The starting design was an 82-residue helical minibinder that lay against its target, archease from Anaeromyxobacter, mainly through its second helix and the loop that follows.

Target sequence: MAAKGKAVARHAVEEHRGELQIRIDAPSLPALFAEAGRALAEVMRGTPLEPPSAWSDEVVVTAEDREALLVEWLNDLVFRSEVSKVLFTDFQITHLTDHQLVATIRGTRLARLRNPVKAATYHALSIAERDGGVTATVILDV

Starting design: LWAARRLYERLQENAAQSPEFRRLMESLIARVRRAVRFLELLAAGEVEPADEDSPYSEESIRRLLEEAHSEMQAALRERLQQ

Predicted starting complex, target first:
């Protein structure tokens, strides 16, 4: 039986004049970072290889604070997708502090990646705690 | 590639000397770092050229480097006028 409260992370995407605003609600900070990755995957486009081919990678990201860490996390994911031609959709956060994130990421290899995202930005960037969870807003430059 | 590496080095040097410069340029410095890394992988034959609409296409990287250079010069000029 599940306890009451935010048990499932979620996100919403809005477009504003060449930018995408992503809002995320999650029960914890690790869940928030994982959901941010899923939101990014929703925005990215690609044609899977045939037959399907899985890919896995280990990620370590560091930054000055957790807001900077979120931006670096998303930009690292974009870079890895471009380098490896993978759409990452599964994010297992194994360690998270204000300065470091460690994760195992998994996805499917692509024949072609059609990525509209240039970068996650610091504009209007926020992470706030609420009873039962955390929320964030991040803007992607497209 | 050599010019892109040199620009990144200059950005790092200025960021180390000035917290104000670092805060102002932080996002561009990180973007330049990734662009340099992509160019290194491309030169090593470890990645294929990116699609034209990718942030790592030749054109996108060139525009990023031009922007970063211009913003660095503007930031440095403003410090001198302090």
């Amino acid at each position: 039986m599940a306890a009451k409260g935010k048990a499932v992370a979620r996100h919403a995407v809005e477009e504003h004049r060449g930018e995408l605003q992503i809002r995320i609600d999650a029960p914890s900070l690790p869940a928030l970072f994982a959901e941010a990755g899923r939101a990014l995957a929703e925005v990215m486009r690609g044609t899977p290889l045939e037959p399907p081919s899985a890919w896995s990678d280990e990620v370590v990201v560091t930054a000055e604070d957790r807001e900077a860490l979120l931006v670096e996390w998303l930009n690292d994911l974009v870079f890895r997708s471009e380098v490896s031609k993978v759409l990452f959709t599964d994010f297992q956060i194994t360690h998270l502090t204000d300065h470091q994130l460690v994760a195992t990421i998994r996805g499917t290899r692509l024949a072609r990646l059609r990525n509209p995202v240039k970068a996650a930005t610091y504009h209007a960037l926020s992470i706030a705690e609420r009873d039962g969870g955390v929320t964030a807003t991040v803007i992607l430059d497209v | 590639l050599w010019a892109a590496r040199r620009l990144y080095e200059r950005l790092q040097e200025n960021a180390a000397q000035s917290p104000e410069f670092r805060r102002l340029m932080e996002s561009l410095i990180a973007r330049v770092r990734r662009a340099v890394r992509f160019l290194e992988l491309l030169a090593a034959g470890e990645v294929e050229p990116a699609d034209e609409d990718s942030p790592y296409s030749e054109e996108s990287i060139r525009r990023l480097l031009e922007e970063a250079h211009s913003e660095m010069q503007a930031a440095l000029r403003e410090r001198l006028q302090q």

Along that helix, binder E26 and S27 met target Y122, R33 and R34 formed salt bridges with target E72, and R34, R37 and F38 gathered around target F79. From the loop, binder Y56 rested on target F79 and E82. All structures and outcomes here were computed by a predictive model, and none was confirmed by experiment.

The first design carried R34H, replacing the arginine that paired with target E72 and touched N75 and F79. With this edit, predicted binding weakened. Histidine reached target N75, D76 and F79 but made no salt bridge, probably because it is shorter and largely uncharged. The starting design remained the current lead.

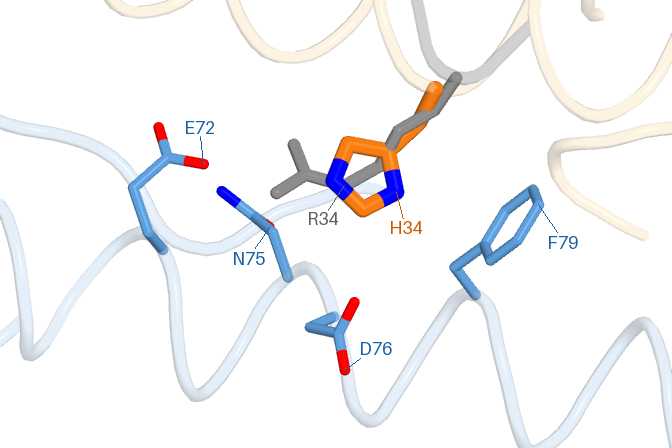
R34H beside target E72, N75, D76 and F79, with the old side chain gray, the new one orange and the target's residues blue. Throughout, dashed lines are the polar contacts of just the one model drawn; the text goes by what most predictions agree on, which may be fewer bonds.

Next, F38M replaced the ring lying on target F79 and V83. Modelled binding was essentially unaffected. Methionine kept both contacts, suggesting that a flexible hydrophobic chain could serve in this pose, but the edit was not retained.

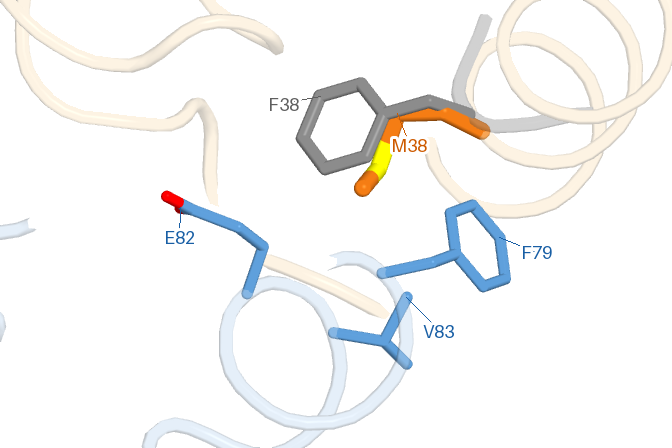
F38M beside target F79, E82 and V83.

Y56W enlarged the loop residue resting on target F79 and E82. The computed verdict was strongly unfavorable. No reliable pose emerged, perhaps because the bulkier indole did not fit where tyrosine had.

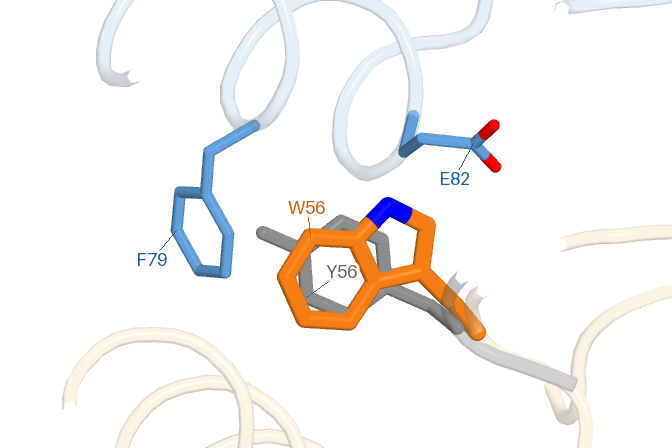
Y56W beside target F79 and E82.

F38W put a larger ring at the position touching target F79 and V83. With it, predicted binding held steady. Tryptophan kept those partners and also reached target E82, so there appeared to be room but no reward for filling it. The current lead kept phenylalanine.

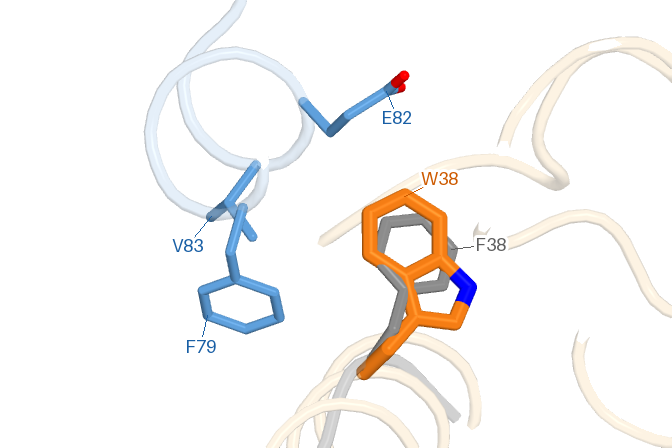
F38W beside target F79, E82 and V83.

R33K exchanged one positive residue for another at the salt bridge to target E72. Modelled binding was enhanced, and this design became the current lead. Lysine kept the bridge while the pose shifted: binder E26 gained contact with target T121 and a hydrogen bond to the Y122 backbone, and binder S27 left Y122 to hydrogen bond with target D141. The bridges from binder R22 to target E64 and from R34 to E72 were lost. The benefit probably came from this reseating.

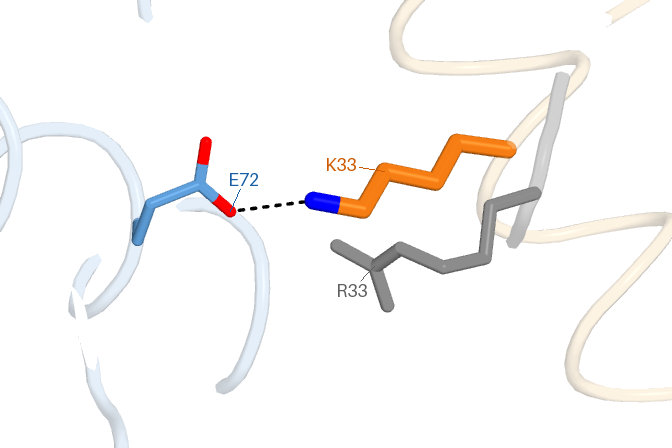
R33K beside target E72.

E26D, L28Y and L41E were then combined. Binder E26 had hydrogen bonded to target T121 and the Y122 backbone, L41 had touched target F79, and L28 had no regular partner. The predicted verdict was strongly unfavorable. The binder adopted a different pose in which none of the new residues kept a stable contact. A charge beside the hydrophobic F79 was a plausible cause, although the edits could not be separated.

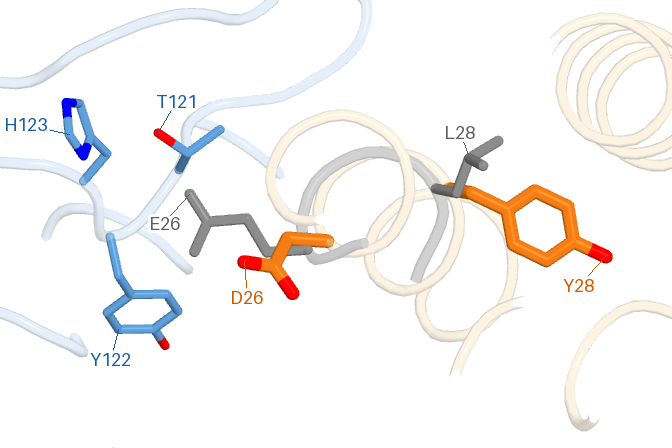
E26D and L28Y, with target T121, Y122 and H123.

F38M was tried again, now alongside K33, with the phenylalanine still on target F79 and V83. This time, predicted binding weakened sharply. Methionine kept both partners, but the pose shifted. Binder R34 regained target E72, while E26 and S27 lost their hydrogen bonds to the Y122 backbone and D141. The rigid ring may have helped maintain the newer seating, which would explain why a previously neutral edit became costly.

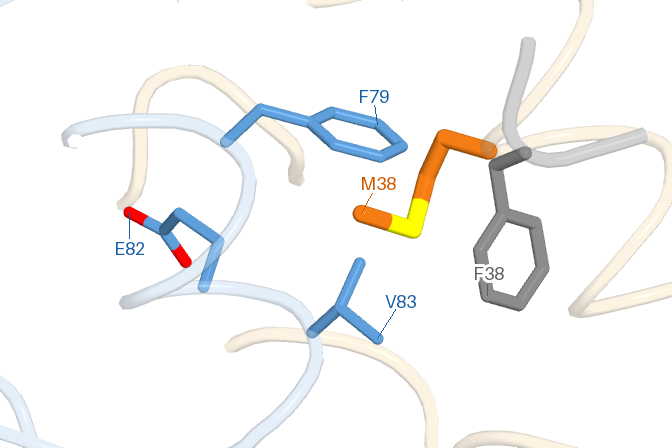
F38M beside target F79, E82 and V83.

The following design joined Q12L, E26D and M72R. Of the old residues, only E26 consistently met the target, at T121 and Y122. Modelled binding was enhanced, and all three edits entered the current lead. Aspartate stayed against both residues and kept the Y122 backbone hydrogen bond, though not the one to T121. Binder L12 and R72 made no lasting contact. The contacts did not explain the gain, but E26D was evidently tolerable without L28Y and L41E.

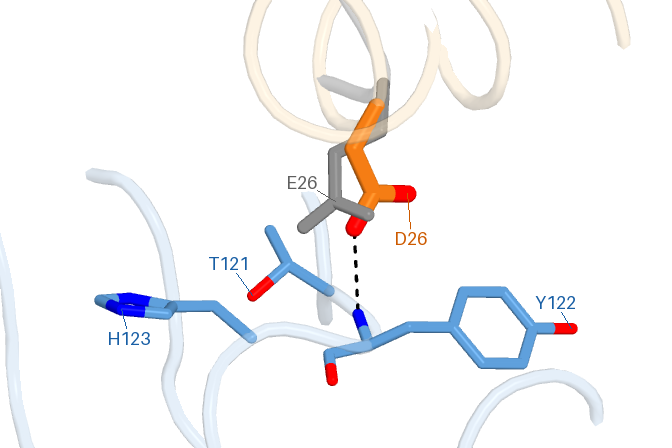
E26D beside target T121, Y122 and H123.

S27D placed an acid where serine hydrogen bonded to target D141. The computed verdict was strongly unfavorable. The pose shifted, with D27 taking over the contact with target T121 and the Y122 backbone bond from binder D26, and binder R31 pairing with D141. Repulsion between the new aspartate and target D141 probably drove the rearrangement.

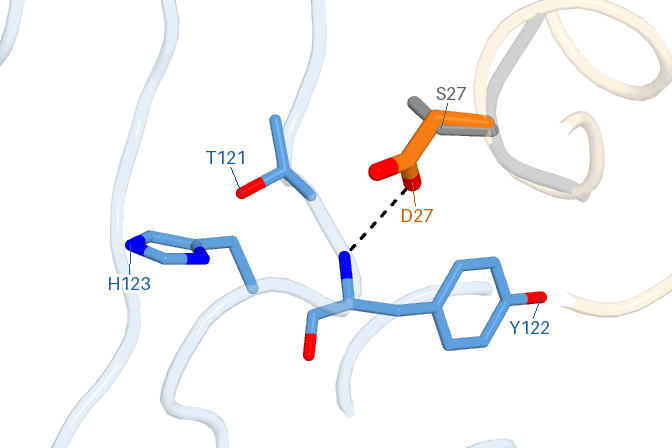
S27D beside target T121, Y122 and H123, with the old binder laid onto the new pose.

P55L changed the loop proline touching target E82. With this edit, predicted binding weakened. Leucine still touched E82, but binder Y56 lost its hydrogen bond there, and binder R34 exchanged its hydrogen bonds to target N75 and the K118 backbone for a bridge to E72. Proline's rigidity may have kept the loop and its neighbors in place.

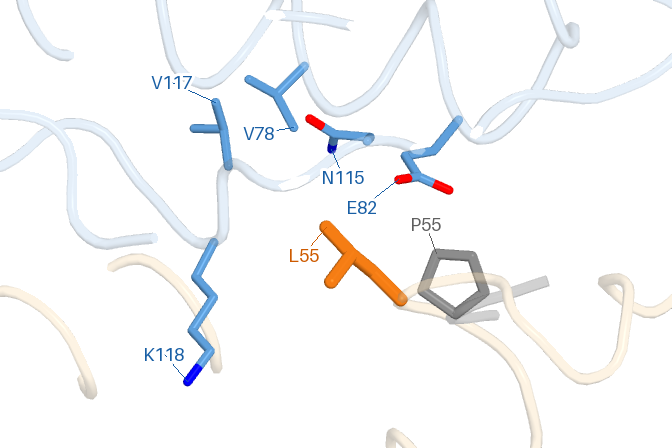
P55L beside target V78, E82, N115, V117 and K118.

D26G, A30G and R37Q came together. Binder D26 had lain on target T121 and Y122, A30 had grazed N75 and A119, and R37 had bridged to D76 while resting on F79 near R80. Modelled binding was greatly diminished. Neither glycine held a contact, Q37 kept only F79, and binder F38 lost target V83. The missing polar bonds and a helix loosened by glycine could both have contributed.

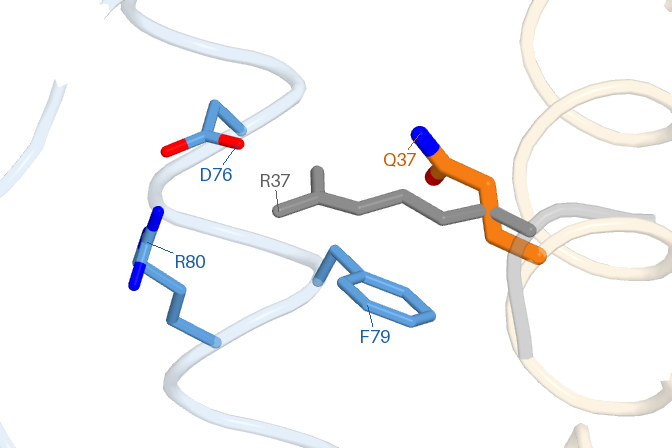
R37Q beside target D76, F79 and R80.

F38P substituted proline for the ring on target F79 and V83. The predicted verdict was strongly unfavorable, and the model could not place the binder with confidence. Proline lacks the amide hydrogen that a helix needs, so it probably distorted the binding helix as well as removing the ring.

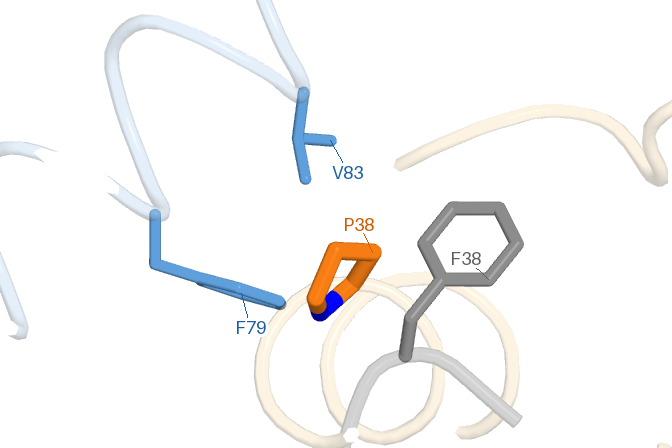
F38P beside target F79 and V83, with the variant laid onto the earlier design's pose.

W2S and L39E altered an N-terminal residue and a second-helix residue, neither in regular contact with the target. With this pair, predicted binding improved, and both were carried into the current lead. The new residues also stayed clear of the target, leaving the gain unexplained by contacts. Polar replacements may simply have suited the binder's own surface.

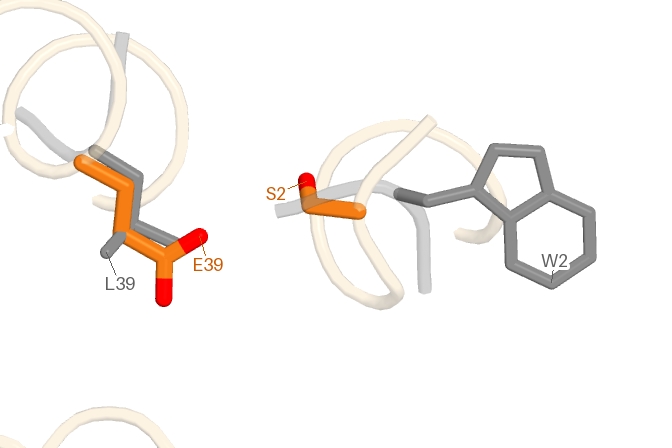
W2S and L39E, with no target residue close enough to be drawn.

R31Q, R34Y and R37L removed three arginines. R31 had touched target K118, R34 had hydrogen bonded to N75 and the K118 backbone while lying on V78 and F79, and R37 had bridged to D76. Modelled binding was greatly diminished. In a shifted pose, Q31 still touched K118, and Y34 and L37 touched F79, but those hydrogen bonds and the bridge were gone. Binder Y56 also lost its bond to target E82. Packing alone apparently could not replace these polar interactions.

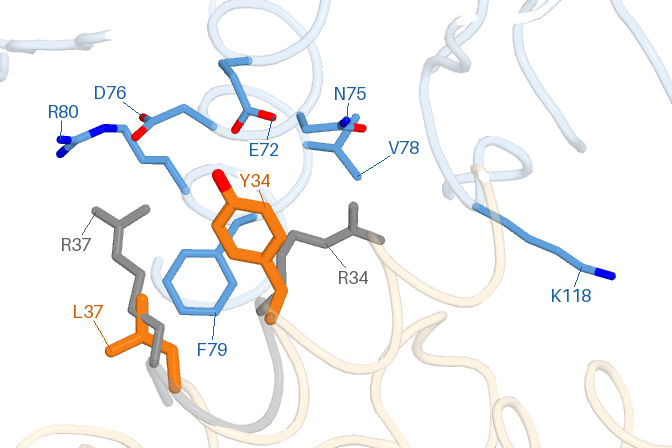
R34Y and R37L among target E72, N75, D76, V78, F79, R80 and K118.

D26Q neutralized the residue lying on target T121 and Y122. The computed verdict was neutral, and the current lead kept aspartate. Glutamine retained the T121 contact and the hydrogen bond to the Y122 backbone, suggesting that this bond mattered more than a negative charge.

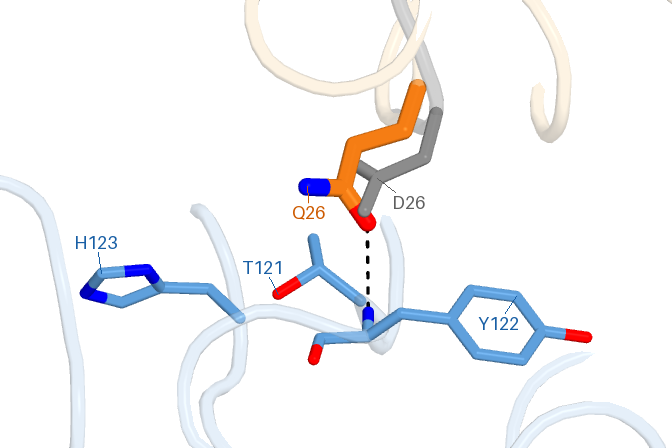
D26Q beside target T121, Y122 and H123.

R31L and R34K changed the arginine touching target K118 and the one spanning N75, V78, F79 and the K118 backbone. With these edits, predicted binding weakened sharply. L31 still met K118. K34 kept F79 and the backbone bond and bridged to target E82, but lost N75 and V78. Lysine probably could not match arginine's branched hydrogen bonding, although R31L may have shared in the cost.

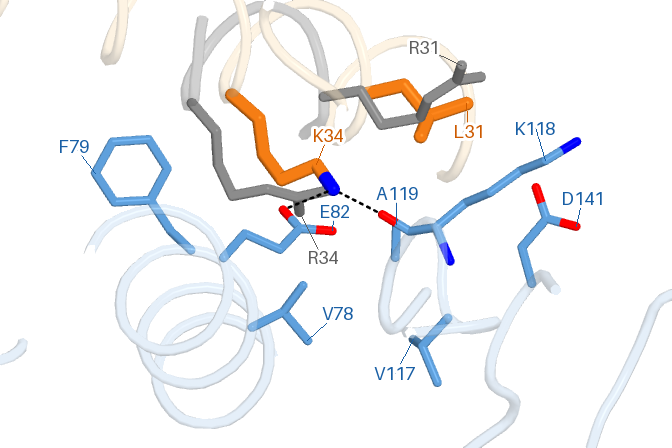
R34K and R31L among target V78, F79, E82, V117, K118, A119 and D141.

R34V, F38E and P55F together replaced the arginine bonded to target N75 and K118, the ring on F79 and V83, and the proline on E82. Modelled binding was greatly diminished, and no dependable pose was found. The individual effects were unknown, but a short branched residue and an acid seemed poorly suited to covering F79.

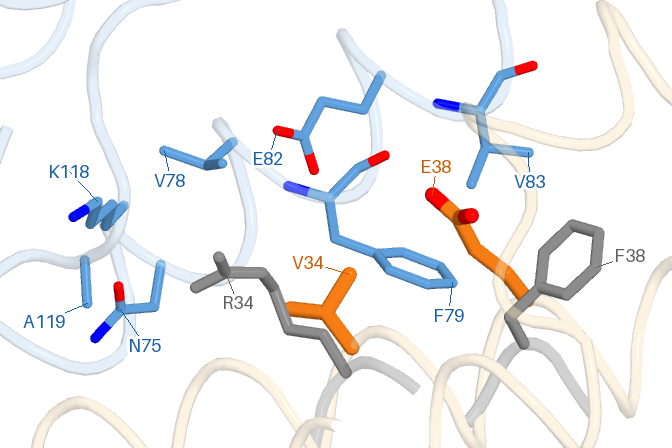
R34V and F38E among target N75, V78, F79, E82, V83, K118 and A119, with the variant laid onto the earlier design's pose.

R37P and F38L changed neighbors that both rested on target F79, with R37 also bridging to D76 and F38 touching V83. The predicted verdict was strongly unfavorable. Again the binder had no reliable placement. Proline within the helix was the likelier cause, though leucine was never tested alone.

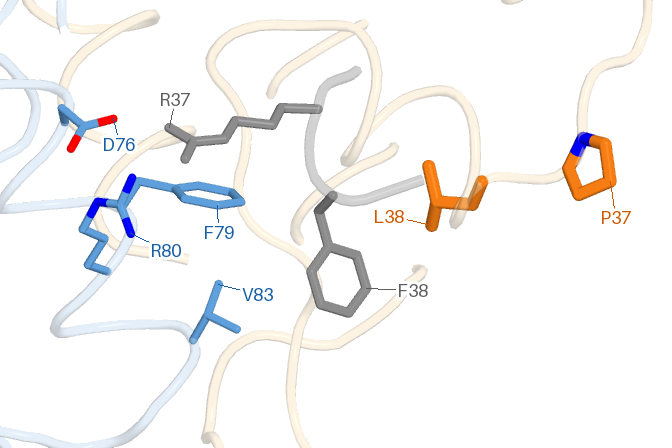
R37P and F38L among target D76, F79, R80 and V83, with the variant laid onto the earlier design's pose.

R34S shortened the residue that reached target N75, V78, F79 and the K118 backbone. With this edit, predicted binding weakened sharply. Serine only grazed F79. Further along the helix, binder D26 lost target T121, and R31 replaced S27 as the partner of target D141. This single edit supported the view that R34 anchored the pose.

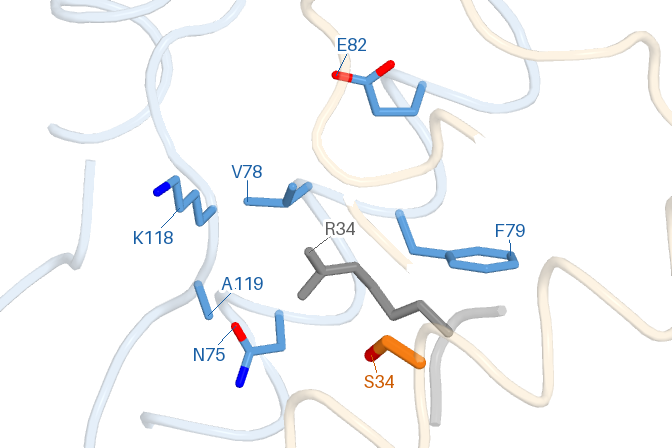
R34S beside target N75, V78, F79, E82, K118 and A119.

The best design overall carried W2S, Q12L, E26D, R33K, L39E and M72R. Its interface was modelled with confidence, and its predicted binding was far better than that of the start.

Final design: LSAARRLYERLLENAAQSPEFRRLMDSLIARVKRAVRFEELLAAGEVEPADEDSPYSEESIRRLLEEAHSERQAALRERLQQ

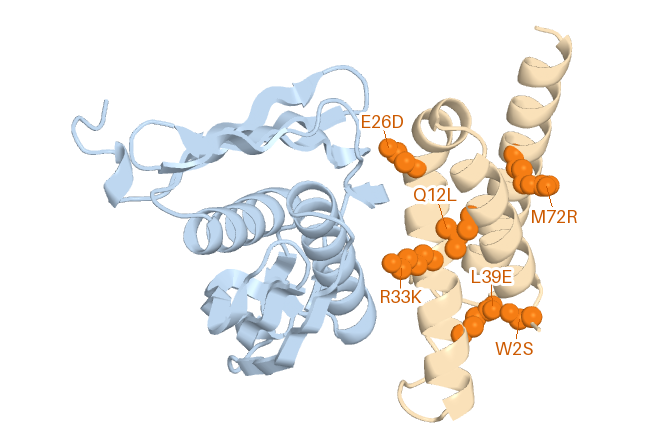
The whole final complex, with the target pale blue, the binder pale orange and side chains that differ from the start as orange spheres.

For this target, the predictions favored a binder that covered F79 and V83 and secured the surrounding polar groups. Binder position 34 called for arginine, whose long chain lay on target V78 and F79 while its tip could bond to N75 and the K118 backbone. Phenylalanine at 38, leucine at 41 and tyrosine at 56 completed the hydrophobic cover, with Y56 also bonding to target E82 and P55 apparently steadying the loop. Lysine at 33 and arginine at 37 complemented target E72 and D76, although R37 was never changed alone. At the other end of the site, the predictions favored a residue at binder position 26 able to hydrogen bond with the target's Y122 backbone, whether acidic or neutral, and serine at 27 facing target D141.

They argued against an acid at binder position 27, tryptophan at 56, shorter residues at 34 and proline within the binding helix. Designs that added glycine to that helix or acids beside target F79 also fared poorly, though only in combination with other edits. Methionine at 38 was tolerated in the starting design but not once K33 had reseated the helix, so even a conservative edit had to be judged in the pose it would occupy.